Binding a Predicted Zn-Ribbon Protein: Seventeen Candidates, Worked Through

The target is a predicted nucleic-acid-binding protein containing a Zn-ribbon, from Bordetella ansorpii; the sequence shown may be one domain of it.

Target sequence: MSYDKPMPLIDVWNRPFWEACREGRLIAQKCLQSGEVWFPPAPISPVSRTEQWEWVHLSGMGRVASWVVFHKGYFKGFSAELPYVVAQIDLQEGPSLLSNLIDVEASEITTGMPVEVVFQNAAEGMLIPCFKKRKDAA

Starting binder, a 70-residue minibinder: GVYDNILYFPDGRALELDVRQDKRTGDWEARLVFLYEENGRPREKPVYLRAKTNDELEAMIERSVDDFLQ

Backbone model:
């Protein structure tokens, strides 16, 4: 079955992020001056406005900040996955990103719901980060 | 893709989507920027939405998308 969703646009700044995704790892840039971790990848720190940053490993753990459930097949590659959930995820390390919540009923989604990254296969060996509900540690 | 806040329609047009809940009021807010071409030139159509509940905002978003695709 072919992958019909848009592939990411890779540039010199985000390439390390996508290469890490191929290995099932989530990474982001951390400002060496301020300690802030940010996303998406960029040439300079948003706080210090310098190139003094490094890549850091992220846990893949986060919480739902906001979400929208789509019930119609508006977007390329999602018609077979209705309803699908687009969510803003606040990562444990500070940055936020927009992703899909998978394997979740719309009625169980709440602000602050704990989630964790899961990587889905895309074309050409690419892995795309999505998020699923994280079970409570009993 | 969702990782860059942009959702793509099958015809190549796109939607930049940002949804948040205002911590002070509890209101749900969305910024939708529809991206398309007119006479070969890139165009943007911003839409700003606010509602008291996520369900209301969701419905408003789908209505805005329906209107844009017509």
């Amino acid at each position: 079955m072919s992958y019909d969703k848009p592939m990411p646009l890779i540039d010199v700044w985000n390439r390390p992020f996508w290469e890490a995704c191929r290995e099932g790892r989530l990474i982001a840039q951390k400002c060496l001056q301020s300690g802030e971790v940010w996303f998406p990848p960029a040439p300079i720190s948003p706080v210090s406005r310098t190139e003094q940053w490094e890549w850091v490993h992220l846990s893949g753990m986060g919480r739902v900040a906001s979400w929208v459930v789509f019930h119609k097949g508006y977007f390329k590659g999602f018609s077979a996955e209705l309803p699908y959930v687009v969510a803003q995820i606040d990562l444990q390390e500070g940055p936020s990103l927009l992703s899909n919540l998978i394997d979740v009923e719309a009625s169980e989604i709440t602000t602050g719901m704990p989630v964790e990254v899961v990587f889905q296969n895309a074309a050409e060996g690419m892995l795309i980060p999505c998020f699923k509900k994280r079970k409570d540690a009993a | 893709g969702v990782y860059d806040n942009i959702l793509y329609f099958p015809d190549g047009r796109a939607l930049e989507l940002d949804v948040r809940q205002d911590k002070r009021t509890g209101d749900w807010e969305a910024r939708l920027v529809f991206l398309y071409e007119e006479n070969g030139r890139p165009r943007e159509k911003p839409v700003y939405l606010r509602a008291k509940t996520n369900d209301e905002l969701e419905a408003m978003i789908e209505r805005s998308v329906d209107d844009f695709l017509q």

Every structure and every effect described here is a model's prediction, and none has been checked by experiment.

I only have budget for variants predicted to improve binding. Does the double mutation P10→K plus E58→D qualify? It doesn't; predicted binding is flat. Position 10 is in a binder loop, where P10 makes only slight contact with target Y74 and K76. K10 is modelled with much more: its side chain hydrogen-bonds to the backbone of G73 and to S79, and its backbone pairs with that of Y74. On the helix, D58 keeps E58's side-chain bond to the backbone of V69, but its packing shifts from V69 to V68. The new polar contacts bring no visible gain, perhaps because lysine gives up about as much contact with water as it wins. The two changes come together, so their separate effects stay unknown. The parent remains the starting design.

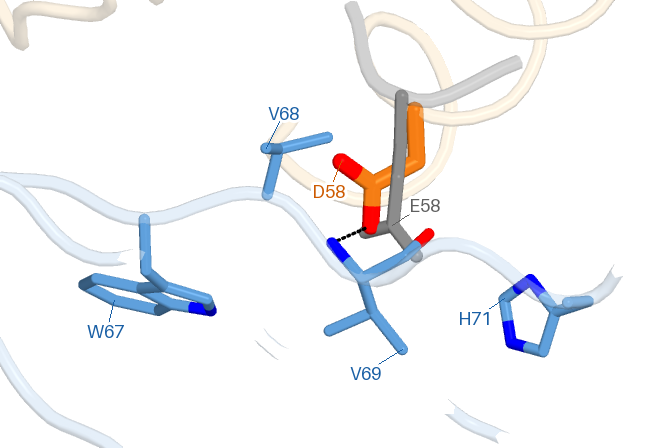
Close-up of E58→D, with the old side chain in gray, the new one in orange and target residues W67, V68, V69 and H71 in blue. Here and below, any dashes link polar atoms that lie close in one sampled model; the text goes by what most predictions agree on, which may be fewer bonds.

Suppose someone swapped in Y8→N and D66→Y together. Would that be an upgrade for predicted binding? No, a large downgrade. In the parent, Y8 lies on the first strand, packs against target P6 and pairs backbone to backbone with K76. D66, on the helix, forms a salt bridge with K72 and both hydrogen-bonds to and packs against Y74. With both mutations in place, the modelling finds no reliable way to seat the binder, so there are no new contacts to compare. N8 is smaller and more polar than tyrosine, and Y66 gives up the negative charge that faces K72; either loss could matter, and this pair cannot say which does. The parent is unchanged.

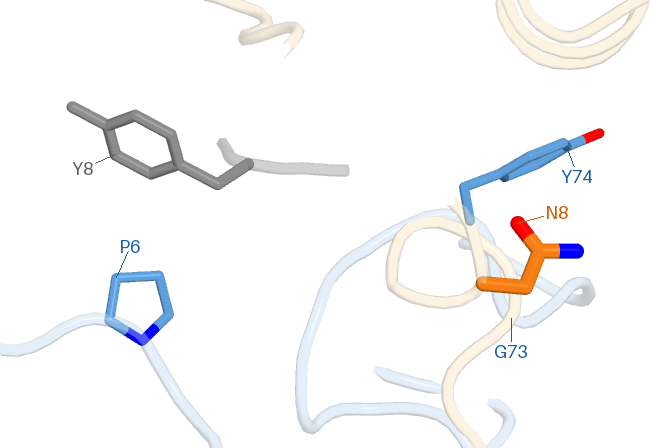
Close-up of Y8→N, with the variant laid onto the earlier design's pose and target residues P6, G73 and Y74 drawn.

How would you characterise the impact of L7→I on the bound state? The bound state is predicted to be destabilised. L7 sits on the first strand and packs on target F70, F75 and V86. I7 keeps F75 and V86 but loses F70. Elsewhere, V19 no longer packs on V68, and N54 loses its hydrogen bond to W67. Leucine and isoleucine are equally greasy and equal in size, so the likely issue is shape: isoleucine branches closer to the backbone and may fill this pocket less well. The parent keeps L7.

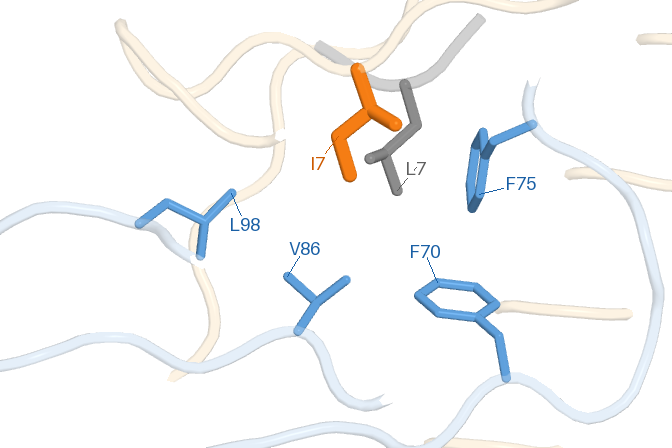
Close-up of L7→I, with target residues F70, F75, V86 and L98 drawn.

Is the predicted binding of the binder to the target lower or higher after F9→K? Lower, and by a wide margin. F9 is on the first strand, where its ring packs against target Y74 and F75. With K9 the model no longer arrives at a trustworthy bound arrangement. A plausible reason is that a charged, flexible side chain is a poor replacement for an aromatic ring lying against two other aromatic rings. The mutation is dropped.

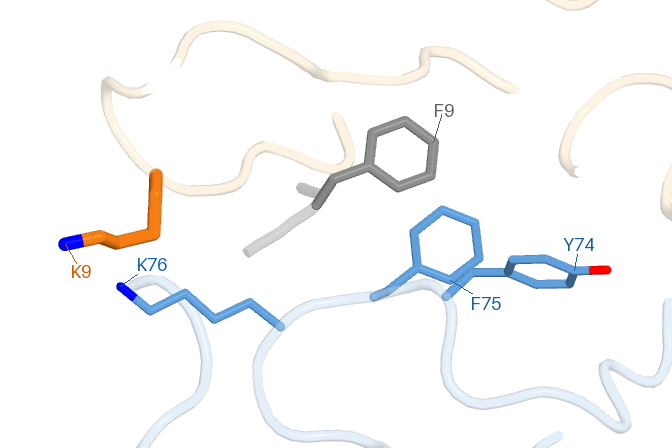
Close-up of F9→K, with the variant laid onto the earlier design's pose and target residues Y74, F75 and K76 drawn.

Verdict on E62→Y? Detrimental, according to the prediction. E62 is on the helix. Its side chain hydrogen-bonds to the backbone of target H71, its own backbone bonds to Y74, and it packs on Y74. Y62 does not look poorer in contacts: its side chain bonds to the backbones of V69 and H71, and it packs on F70 and Y74. The backbone bond to Y74 is gone, though, and so are two contacts elsewhere, L7 on F70 and the N54 hydrogen bond to W67. One inference is that the bulkier ring claims space at F70 that L7 had been using. The parent keeps E62.

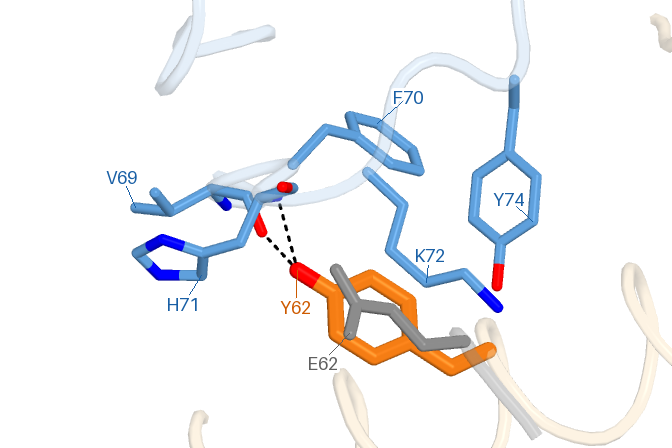
Close-up of E62→Y, with target residues V69, F70, H71, K72 and Y74 drawn.

I only have budget for variants predicted to improve binding. Does F9→E qualify? It doesn't; predicted binding falls sharply. This is the same strand position as in F9→K, now with the opposite charge, and again the model yields no dependable bound arrangement. Since a positive and a negative side chain both fail here, the sign of the charge is probably not the point. What both lack is the greasy aromatic surface that F9 offers to target Y74 and F75. The parent keeps F9.

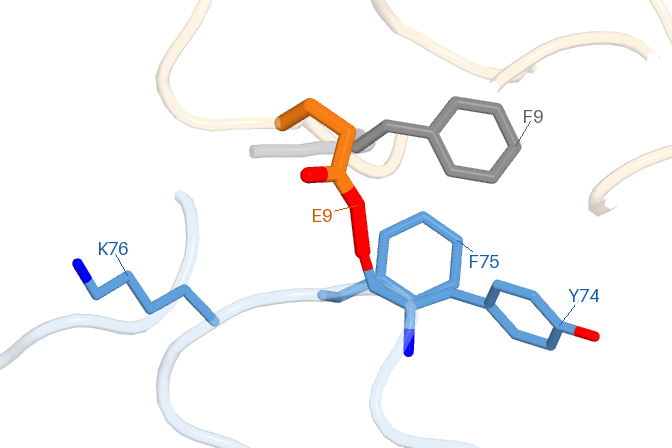
Close-up of F9→E, with target residues Y74, F75 and K76 drawn.

Suppose someone swapped in I6→K. Would that be an upgrade for predicted binding? Yes, an upgrade. I6 is in the loop before the first strand and has no lasting contact with the target; K6 only grazes L98. The visible changes are next door. N5 now packs on F39, and its side chain hydrogen-bonds to the backbones of S96 and L98. Against that, Y8 loses P6, V19 loses V68 and Q21 loses its hydrogen bond to T111. The contacts therefore explain the gain only in part; it may also help that lysine is more at ease than isoleucine where no greasy partner covers it. K6 is carried forward, and the parent is now the starting design plus I6→K.

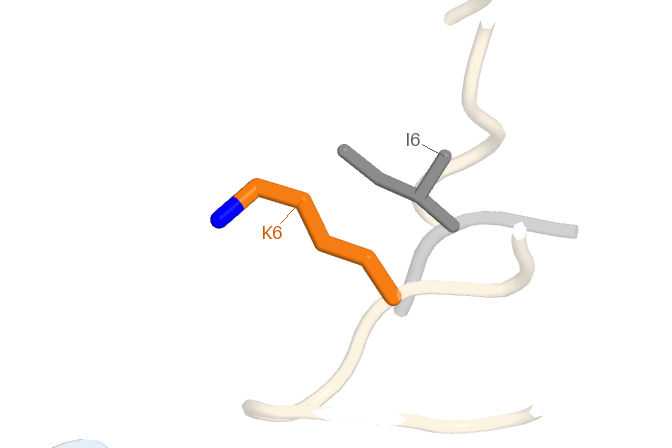
Close-up of I6→K, where no target residue is close enough to be drawn.

How would you characterise the impact of D66→Q on the bound state? The bound state is predicted to be stabilised. On the helix, Q66 gives up D66's salt bridge with target K72 but keeps the hydrogen bond to Y74 and the packing against it. Around it, G1 gains a backbone pairing with G77, L7 reaches F78, and E62 bonds to Y74 through its side chain. E62 also loses its packing on F70 and its bond to the backbone of H71, while N5 loses the backbone of S96. Perhaps an uncharged side chain pays less to leave water than the salt bridge was returning, but the mixed contacts do not settle it. Q66 joins K6 in the parent.

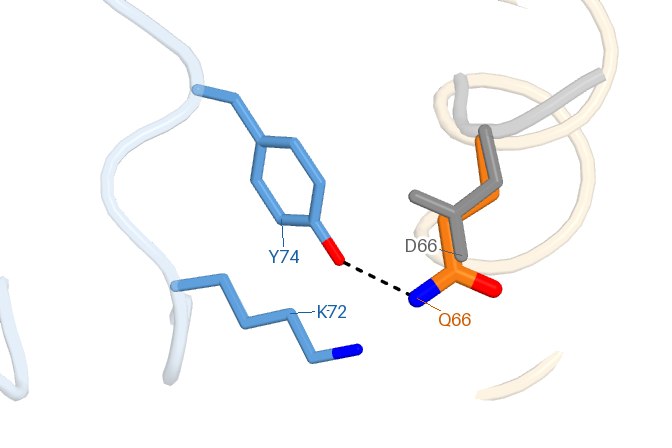
Close-up of D66→Q, with target residues K72 and Y74 drawn.

Is the predicted binding of the binder to the target lower or higher after P10→E? Neither; it is essentially the same. In this parent, loop residue P10 packs on the target's Y3 and K76, and E10 keeps only K76. Elsewhere, the binder's own Y3 gains target M126 and W28 gains S66, while V65 loses F75. Glutamate's negative charge might be expected to suit K76, yet no salt bridge is modelled, which fits the flat result. The parent keeps P10.

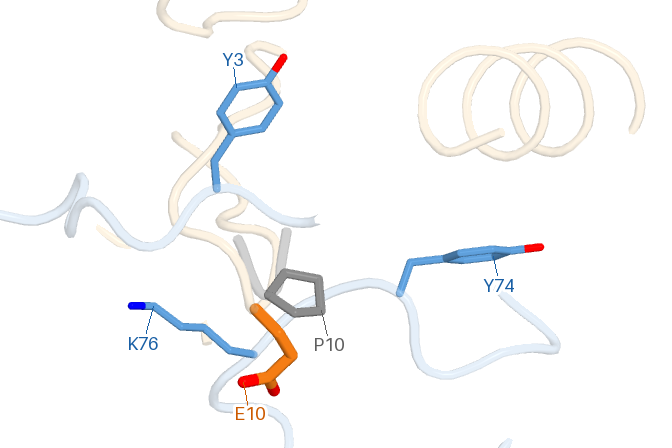
Close-up of P10→E, with target residues Y3, Y74 and K76 drawn.

Verdict on N54→H? Neutral, as far as the model can tell. N54 is on the helix and, in this parent, makes only slight contact with target W67. H54 does more: its side chain hydrogen-bonds to the backbone of W67 and packs against the residue. N5 also regains its bond to the backbone of S96, and W28 packs on W67. An aromatic ring such as histidine's is a natural neighbour for tryptophan, but here the better-looking contacts do not turn into better predicted binding. The mutation is not carried forward from this candidate.

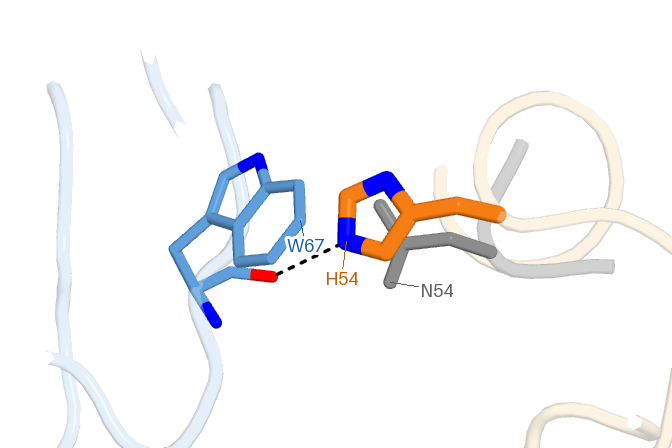
Close-up of N54→H, with target residue W67 drawn.

I only have budget for variants predicted to improve binding. Does L17→W qualify? It doesn't; predicted binding drops by a large amount. L17 is on the second strand and lightly touches target V68, V86, Q88 and L98. W17 packs firmly on W67, V68, V86 and L98, so at this position contact increases. The cost appears elsewhere: G1 loses its backbone pairings with K76 and G77, and V65 loses F75. The likely inference is that tryptophan is too large for this spot and disturbs how the rest of the binder sits. The parent keeps L17.

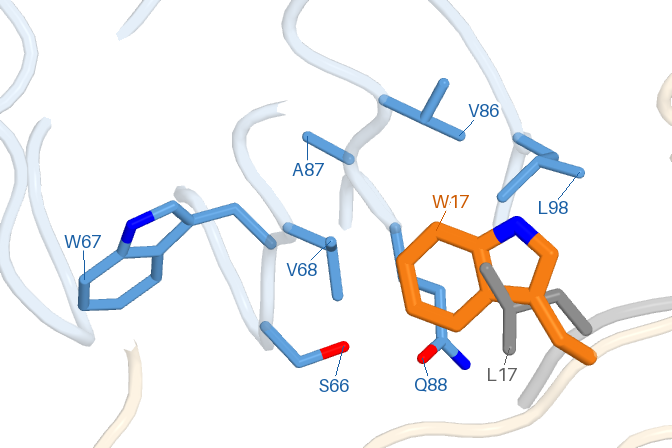
Close-up of L17→W, with target residues S66, W67, V68, V86, A87, Q88 and L98 drawn.

Suppose someone swapped in I61→G. Would that be an upgrade for predicted binding? No, a downgrade. I61 is on the helix and packs on target V68 and F70; G61, with no side chain, has no lasting contact. E58 also loses V68 and V65 loses F75. Some contacts appear in exchange, with L17 on V86, Q21 bonding to T111 and W28 on S66, but they do not make up the difference. The simplest reading is that a greasy side chain is missing from a greasy patch. The parent keeps I61.

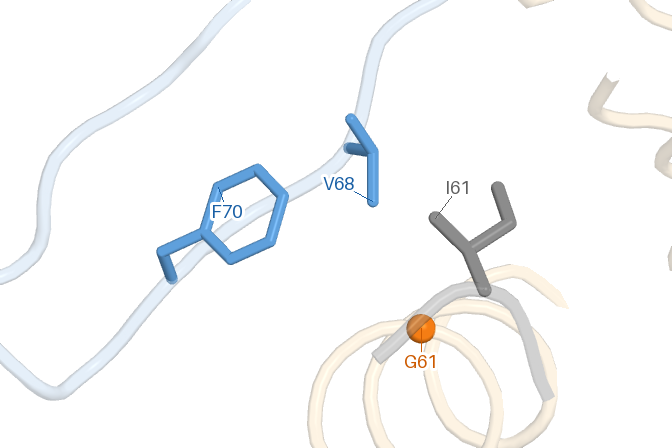
Close-up of I61→G, with target residues V68 and F70 drawn.

How would you characterise the impact of D4→L together with N54→H on the bound state? The bound state is predicted to be stabilised. D4, in the loop near the start of the binder, makes one hydrogen bond, to target N14. L4 exchanges it for packing against N14, F17, W18, F39 and P40, a mostly greasy surface where leucine should be more at home than a charged aspartate. H54 again bonds to the backbone of W67 and packs on it. In addition, Y3 reaches A122 and E62 recovers its bond to the backbone of H71. N54→H alone is flat on this same parent, so D4→L probably matters more, though it is never tried by itself and the two may work together. Both are carried forward, giving a parent with L4, K6, H54 and Q66.

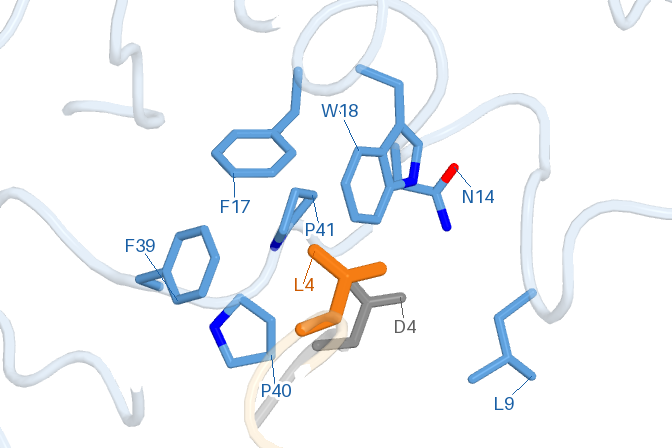
Close-up of D4→L, with target residues L9, N14, F17, W18, F39, P40 and P41 drawn.

Is the predicted binding of the binder to the target lower or higher after L4→F? Lower. F4 still packs on target F17, F39 and P40, adds P41, and pairs backbone to backbone with L98, but it loses N14 and W18. V2 picks up L97 and P129, while Y3 loses A122 and I128 and N5 loses F39. Both side chains are greasy, so polarity cannot be the reason; more likely the larger ring fits less well and displaces its neighbours. The parent keeps L4.

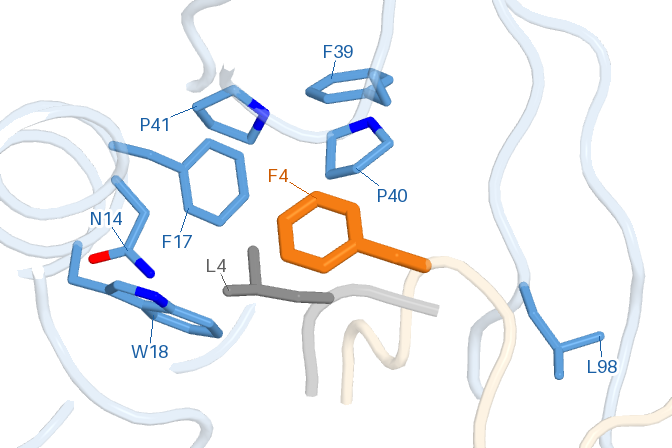
Close-up of L4→F, with target residues N14, F17, W18, F39, P40, P41 and L98 drawn.

Verdict on V2→Y combined with H54→Y? Strongly detrimental, by prediction. V2, in the opening loop, packs on target L98 and S99; Y2 leaves both and packs on F78. On the helix, Y54 keeps the bond to the backbone of W67 and the packing, and adds a bond to W67's side chain. G1 loses its backbone pairings with K76 and G77, and Y3 loses A122, although Y3 now bonds to the backbone of P6 and L4 pairs with L98. The lost contacts cluster near position 2, which hints that the bulky Y2 is the problem, but neither mutation is tested alone. The parent stands.

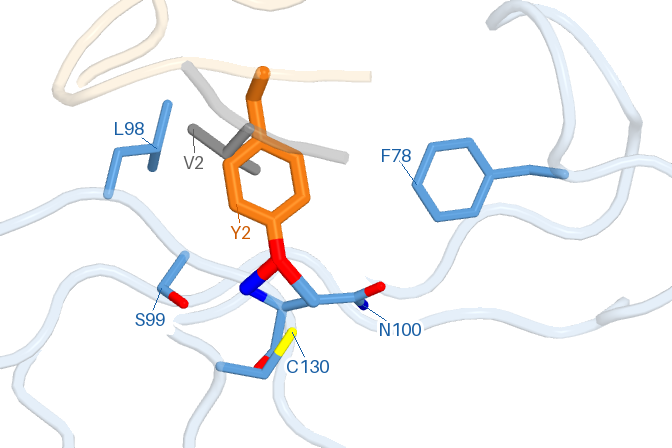
Close-up of V2→Y, with target residues F78, L98, S99, N100 and C130 drawn.

I only have budget for variants predicted to improve binding. Does D18→N qualify? It doesn't; predicted binding is flat. D18 is on the second strand and hydrogen-bonds to target Q88, whereas N18 merely brushes against it. The two side chains are close in size and differ mainly in charge. Losing this bond costs nothing visible, so it probably contributes little. The parent keeps D18.

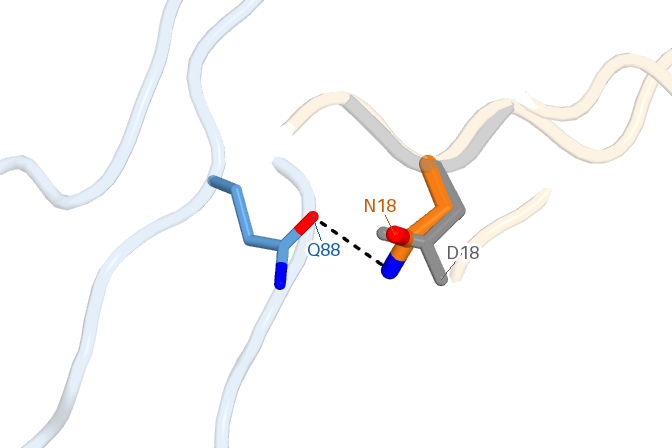
Close-up of D18→N, with target residue Q88 drawn.

Suppose someone swapped in Q66→D, undoing an earlier change. Would that be an upgrade for predicted binding? No, more of a wash. D66 regains the salt bridge with target K72 and keeps both the hydrogen bond and the packing at Y74. E62 bonds to Y74 through its backbone instead of its side chain, and V65 loses F75. The restored salt bridge brings no net gain, perhaps because it is exposed to water, where such bridges tend to be weak. It also means that the advantage of glutamine seen earlier depends on the rest of the design. The parent keeps Q66.

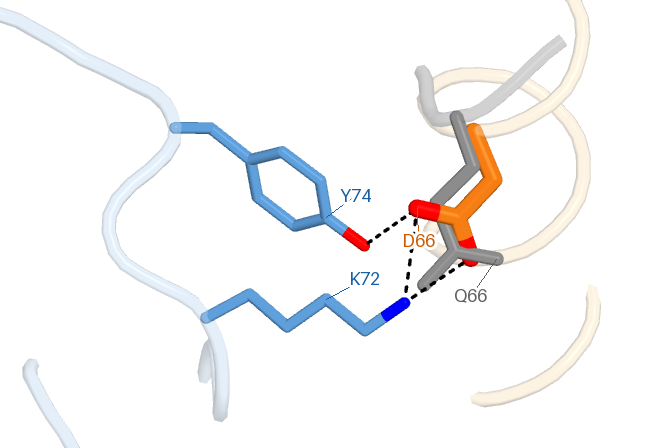
Close-up of Q66→D, with target residues K72 and Y74 drawn.

The best design is therefore the parent carrying D4→L, I6→K, N54→H and D66→Q, and its predicted binding is far better than that of the starting design.

Final binder: GVYLNKLYFPDGRALELDVRQDKRTGDWEARLVFLYEENGRPREKPVYLRAKTHDELEAMIERSVQDFLQ

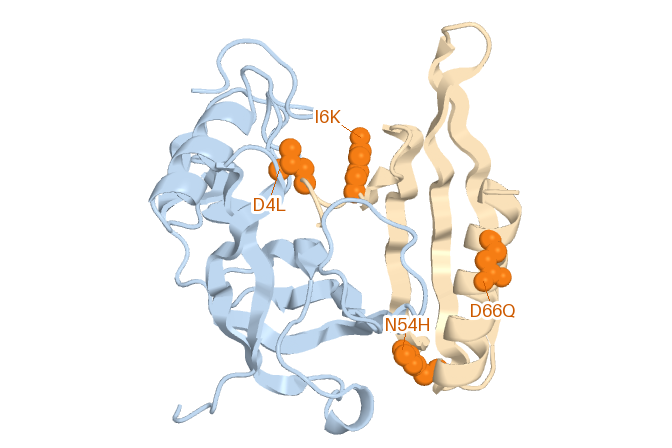
The whole final complex, with the target in pale blue, the binder in pale orange and the side chains that differ from the start as orange spheres.

What does this target want from a binder? The predictions favor greasy side chains of the right size. On the first strand, position 9 calls for an aromatic ring against Y74 and F75, since either charge there is ruinous, and position 7 prefers leucine to isoleucine. On the second strand, position 17 suits leucine, not tryptophan. On the helix, position 61 needs a greasy side chain over V68 and F70, and position 62 does better with glutamate than with tyrosine. In the opening loop, position 4 favors leucine against F17, W18, F39 and P40: it beats phenylalanine directly, and it beats aspartate in a candidate that also carries N54→H. Position 6, which hardly meets the target, prefers lysine to isoleucine.

Other positions are more forgiving. D18→N and P10→E change little, as does P10→K with E58→D. Position 66 accepts glutamine or aspartate, with glutamine ahead in one setting and level in another. Position 54 takes asparagine or histidine about equally when that is the only change. The pairs Y8→N with D66→Y and V2→Y with H54→Y are best avoided as pairs, with the blame within each unresolved. The predictions also warn against enlarging a side chain just to touch more of the target: at positions 4, 17 and 62, a bigger ring finds plenty of contacts and still comes out behind.